How does a binder grip a surface crowded with carboxylates, with only a little hydrophobic area among them? The site on this DUF4180 domain-containing protein offers two tyrosines and a methionine amid acidic helix and loop residues, with a strand alongside. All structures and binding changes described here are a computational model's predictions, not experimental observations.

Target sequence: MQAIEKNGIRYVSGIKGSKLIEKESDVNLVMEAAYEKDADRAMLYKENLPAEFTKLASGQAGMVLHKFMTYRMKLAVVVDKEDTEKGKFAEMVTEVNMHNNLFHVFTESETAEEWLVKEN

Starting nanobody (VHH): EVQLVESGGGLVQAGGSLRLSCAASGSIARSITLRWYRQAPGKQRELVASITRLGSTKYVDSVKGRFTISRDNAENTLYLQMNSLKPEDTAVYYCWDRKSARPSDGYWGQGTQVTVSS

Numbering is sequential along each chain, not by an antibody scheme, and every replacement is in the binder. The starting design, which serves as the current lead, sets CDR1 and CDR2 around target Y35 and runs CDR3 past target R10.

Mutant 1 changes R to H at position 30 and K to Y at position 58. R30 lies against the like-charged target R72, and K58 forms a salt bridge with target E36. Predicted affinity falls sharply, and the model cannot place the binder reliably. Losing the E36 pairing is a plausible cause.

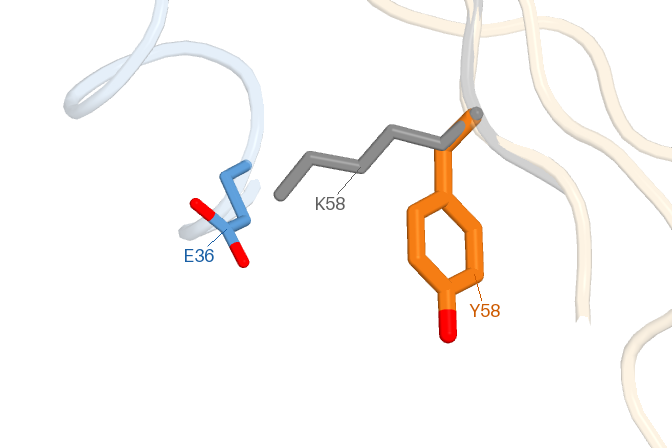
K to Y at position 58, overlaid on the lead's pose, with the old side chain gray, the new one orange and target E36 blue. Only one of the repeated predictions is pictured each time, with dashes for its possible hydrogen bonds; only those that persist from model to model count as bonds in the text.

Mutant 2 combines R to E at position 30, R to Y at 53, L to W at 54 and R to D at 98. R30 touches target R72 and R98 target D38; R53 pairs with target D40, and L54 nestles among target M31, E32, Y35 and Y71. It scores far below the lead, with no dependable pose. Removing three positive charges and adding two negative ones probably suits this acidic surface poorly.

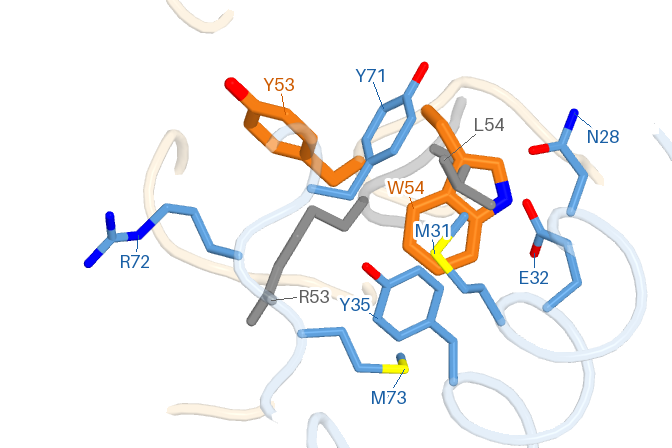
L to W at position 54 and R to Y at 53, overlaid on the lead's pose near target M31, Y35 and Y71.

Mutant 3 has R to I at position 35, R to P at 53 and R to L at 98. Binder R35 and R53 form salt bridges with target D38 and D40 respectively, and R98 rests on that same D38. The set is predicted to impair binding severely. No reliable contacts emerge, but none of the new side chains can pair with a carboxylate.

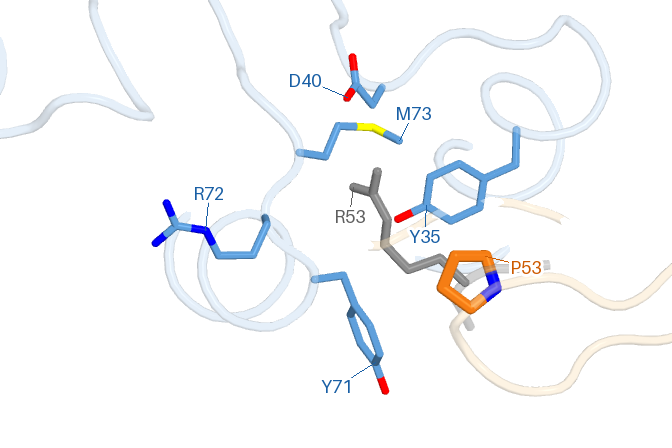
R to P at position 53, overlaid on the lead's pose near target Y35 and D40.

Mutant 4 carries T to I at position 33, R to T at 35, R to P at 53 and R to Y at 102. T33 touches target Y35, and the arginines pair with target D38, D40 and E119. By the model, it is far less likely to bind, and its placement is uncertain. Lost charge and a proline constraining CDR2 may both contribute.

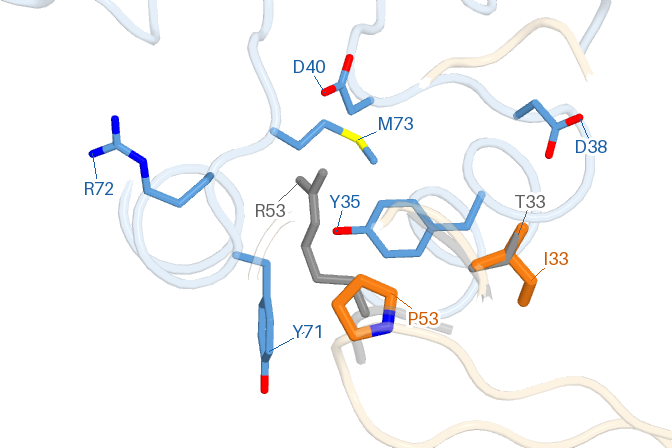
R to P at position 53 and T to I at 33, overlaid on the lead's pose near target Y35, D38 and D40.

Mutant 5 changes T to G at position 52, L to I at 54 and R to F at 102. T52 hydrogen-bonds to target E32, L54 contacts the target's tyrosines, and R102 pairs with target E119. Predicted affinity falls steeply. With no trustworthy pose, the missing threonine hydroxyl is only a suspect.

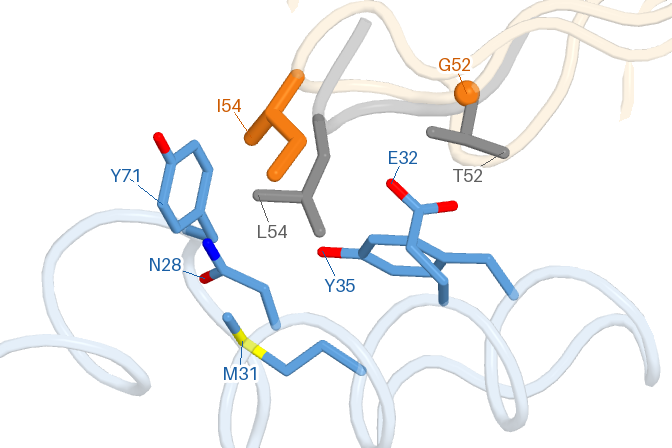
L to I at position 54 and T to G at 52, overlaid on the lead's pose near target E32, Y35 and Y71.

Mutant 6 has R to T at position 30, beside target R72, and S to R at 56, where serine hydrogen-bonds to target E32. It scores about level with the lead, which stays. T30 still touches target R72, while R56 lies along target E32 and pairs with E36. That salt bridge may just offset the lost hydrogen bond and T33's lost contact with target Y35.

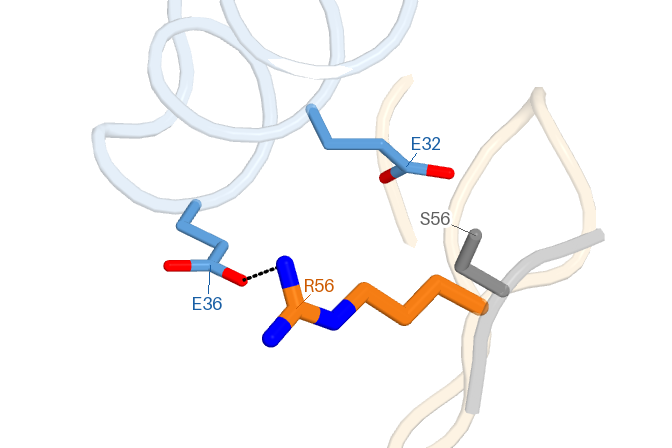
S to R at position 56, with target E32 and E36.

Mutant 7 combines R to Q at position 30, K to A at 58, R to G at 98 and P to L at 103. The old residues meet target R72, E36, D38 and E5, respectively. It scores far below the lead and finds no convincing pose. As in mutant 1, removing K58 may matter, though it is not isolated.

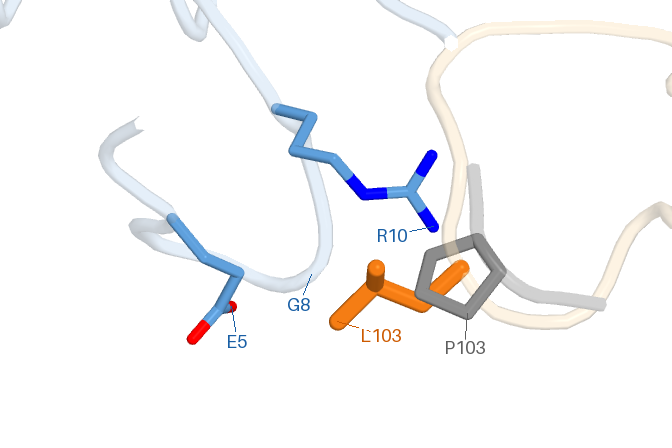
P to L at position 103, with target E5, G8 and R10.

Mutant 8 carries T to E at position 33, R to H at 35, L to I at 54 and R to L at 98. T33 and L54 touch target Y35, and both arginines meet target D38. Predicted affinity falls heavily, leaving the contacts unresolved. Target D38 probably loses two positive neighbours and gains a repelling one.

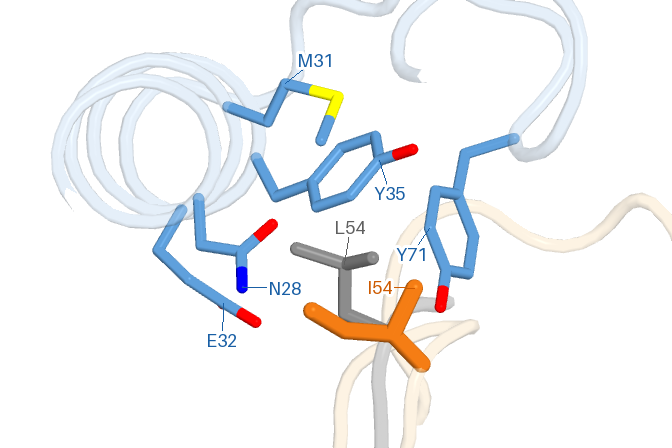
L to I at position 54, overlaid on the lead's pose near target M31, Y35 and Y71.

Mutant 9 changes L to I at position 54, S to T at 100 and R to E at 102. L54 sits on the target's hydrophobic patch, S100 grazes target D38, and R102 pairs with target E119. The combination is predicted to impair binding. Its pose is uncertain, but E102 could repel target E119.

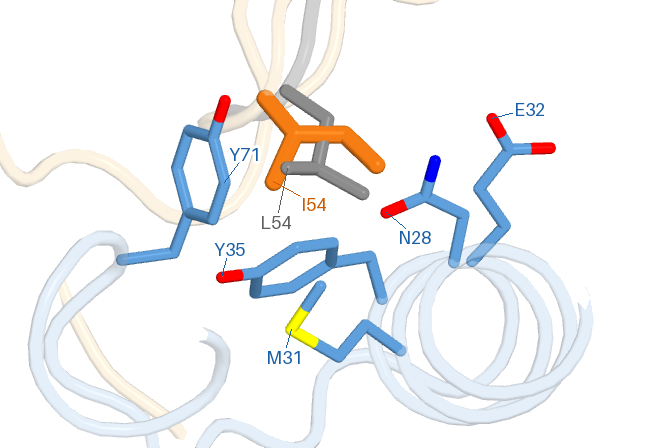
L to I at position 54, with target M31, E32, Y35 and Y71.

Mutant 10 has T to M at position 52, R to N at 53 and L to Y at 54. All three originals touch target Y35, with T52 also bonding to target E32 and R53 to target D40. It scores below the lead. The model settles on no pose; lost polar bonds and added bulk are both possible reasons.

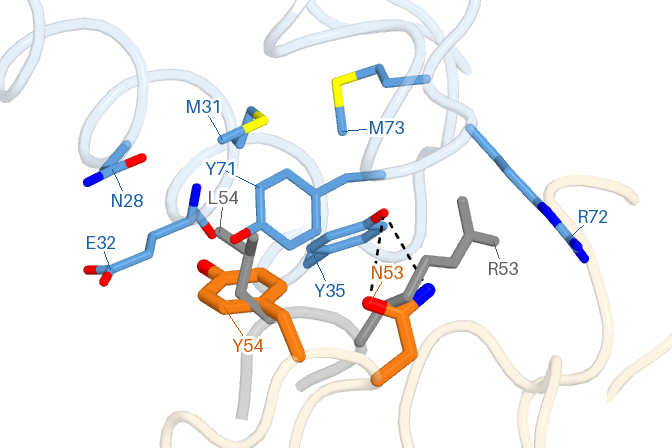
L to Y at position 54 and R to N at 53, with target E32, Y35 and Y71.

Mutant 11 combines R to H at position 35, T to Y at 52 and A to W at 101. Binder R35 pairs with target D38, T52 bonds to target E32, and A101 shares a backbone hydrogen bond with target R10. The model finds it much less likely to bind and cannot position it firmly. Two large rings may crowd the interface just as a salt bridge disappears.

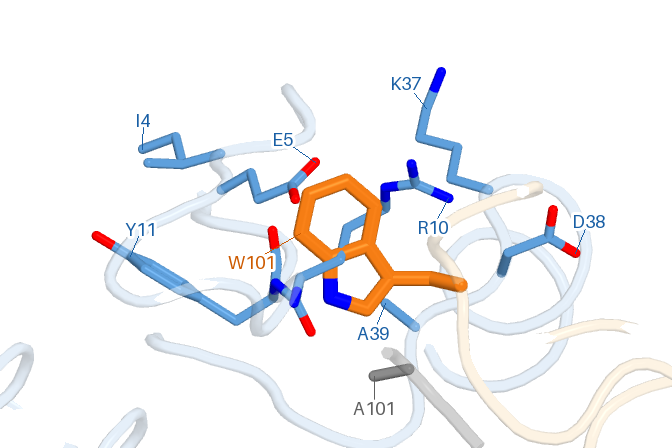
A to W at position 101, overlaid on the lead's pose near target R10, D38 and A39.

Mutant 12 changes S to L at position 50 and P to R at 103. S50 has no consistent partner, and P103 touches target E5. Predicted affinity rises, and this becomes the current lead. R103 forms a salt bridge with target E5 and a backbone hydrogen bond with target G8, while L50 makes no stable contact. T33 trades target Y35 for a hydrogen bond to target D38, and T52 loses its packing against target E32. Arginine, offering a charge and a backbone NH that proline lacks, seems the likelier contributor, though neither replacement is tested alone.

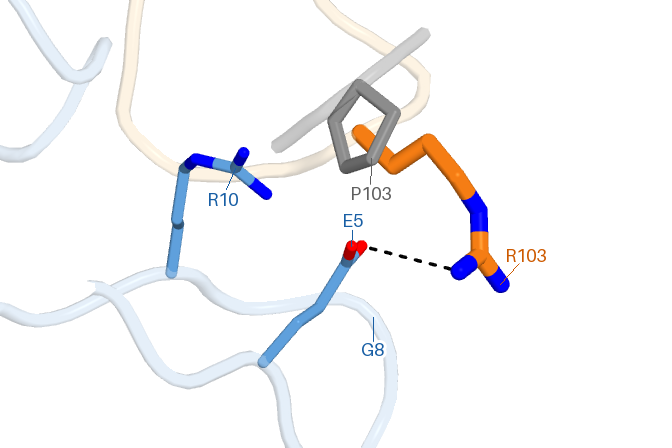
P to R at position 103, with target E5, G8 and R10.

Mutant 13 adds R to K at position 53 and S to G at 56. In the current lead, R53 touches target Y35 and pairs with D40, and S56 rests against target E32. It scores above the lead, and both replacements carry forward. K53 keeps the Y35 contact without the salt bridge, and the G56 backbone hydrogen-bonds to target E32. Binder T33, T52 and A101 gain packing against target Y35, E32 and A39 respectively, suggesting that smaller side chains let the loops settle closer.

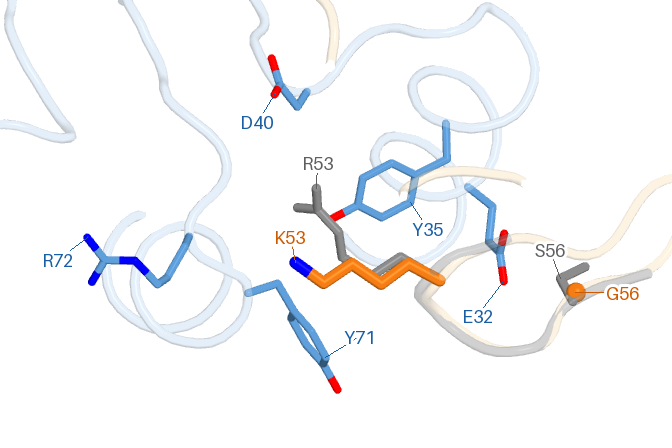
R to K at position 53 and S to G at 56, with target E32, Y35 and D40.

Mutant 14 carries T to V at position 33, L to I at 54 and R to K at 98. T33 touches target Y35 and bonds to D38, L54 covers the hydrophobic patch, and R98 now pairs with target D38. The set is predicted to improve binding and becomes the current lead. V33 only brushes its neighbours, I54 keeps the patch except target M31, K98 touches target D38 without a salt bridge, and R102 loses contact with target I9. These thinner contacts do not explain the gain. Still, I54, also present in mutants 5, 8 and 9, is evidently tolerated here.

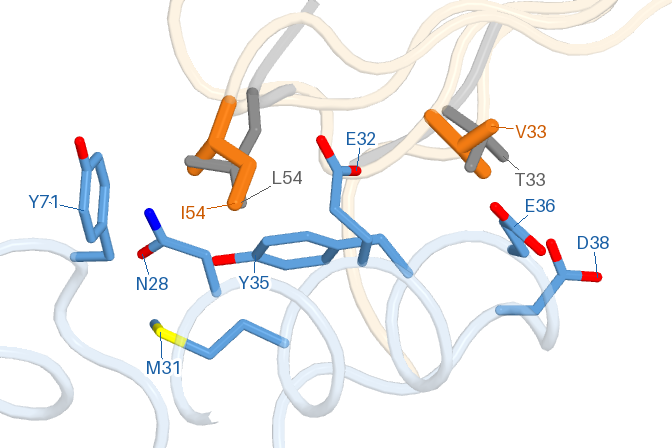
L to I at position 54 and T to V at 33, with target M31, Y35, D38 and Y71.

Mutant 15 combines R to N at position 30, W to H at 96, R to Y at 102 and S to D at 104. Only R102 has a steady partner in the lead, target E119. By the model, this mutant is more likely to bind, and it takes over as lead. Y102 lies against target I9 and E119, and V33 settles onto target Y35. Ring packing may outweigh the lost salt bridge, although the other three replacements, still without steady contacts, could act indirectly.

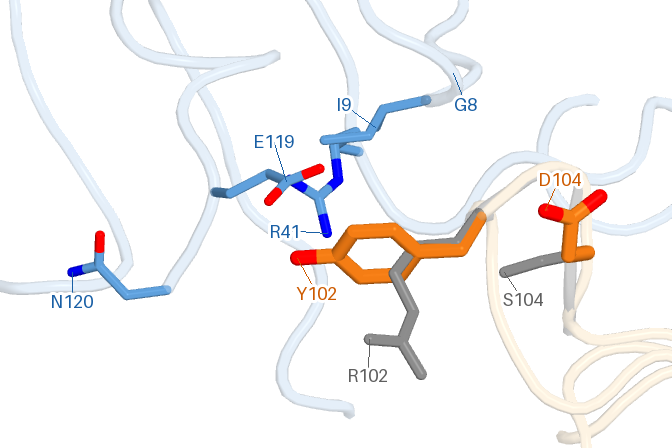
R to Y at position 102 and S to D at 104, with target I9, R41 and E119.

Mutant 16 changes G to N at position 55 and Y to T at 102. G55 skims target E32, and Y102 rests on target I9 and E119. Predicted affinity falls, so the lead stays. N55 finds no lasting partner, T102 scarcely reaches target G8 and I9, and V33 slips off target Y35. Threonine is probably too short to replace the ring, though losing glycine may also strain CDR2.

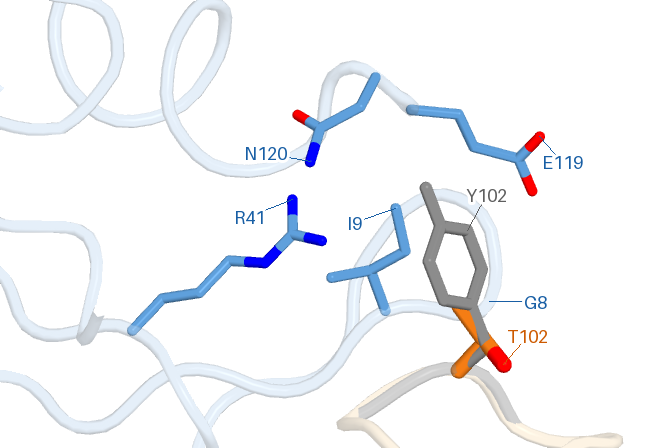
Y to T at position 102, with target G8, I9 and E119.

The best design is mutant 15, which accumulates the replacements of mutants 12 through 15. It scores far above the start, with a confidently predicted interface.

Final sequence: EVQLVESGGGLVQAGGSLRLSCAASGSIANSIVLRWYRQAPGKQRELVALITKIGGTKYVDSVKGRFTISRDNAENTLYLQMNSLKPEDTAVYYCHDKKSAYRDDGYWGQGTQVTVSS

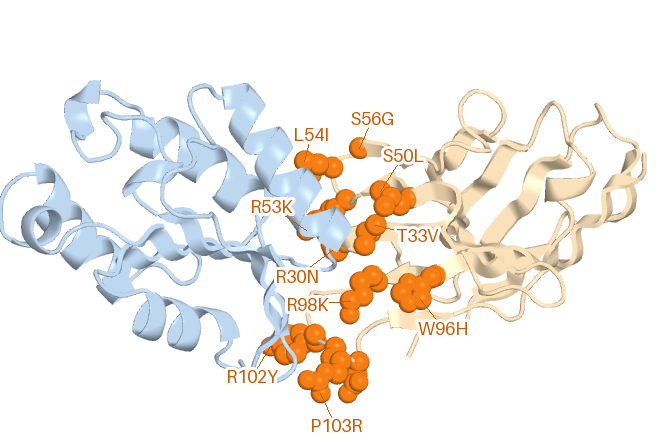
The final complex, with the target pale blue, the binder pale orange and side chains that differ from the start as orange spheres.

The predictions favor a binder that surrounds target Y35 with modest, nonaromatic side chains: I32, V33, T52 and I54, together with K53. The T52 hydroxyl and G56 backbone hold target E32. Positive residues meet the surrounding acids, with binder R35 and K98 at target D38, K58 at target E36 (which L50 also touches in the final model), and R103 at target E5. In CDR3, a small A101 and R103 make backbone hydrogen bonds to target R10 and G8, while the ring of Y102 covers target I9.

The predictions disfavor combinations that strip positive charge from binder positions 35, 53, 58 or 98, put acids at 33, 98 or 102, or place large rings at 52, 54 or 101. Because every mutant carries several replacements, these are patterns across combinations, and a replacement found in a low-scoring set can still belong in a better design.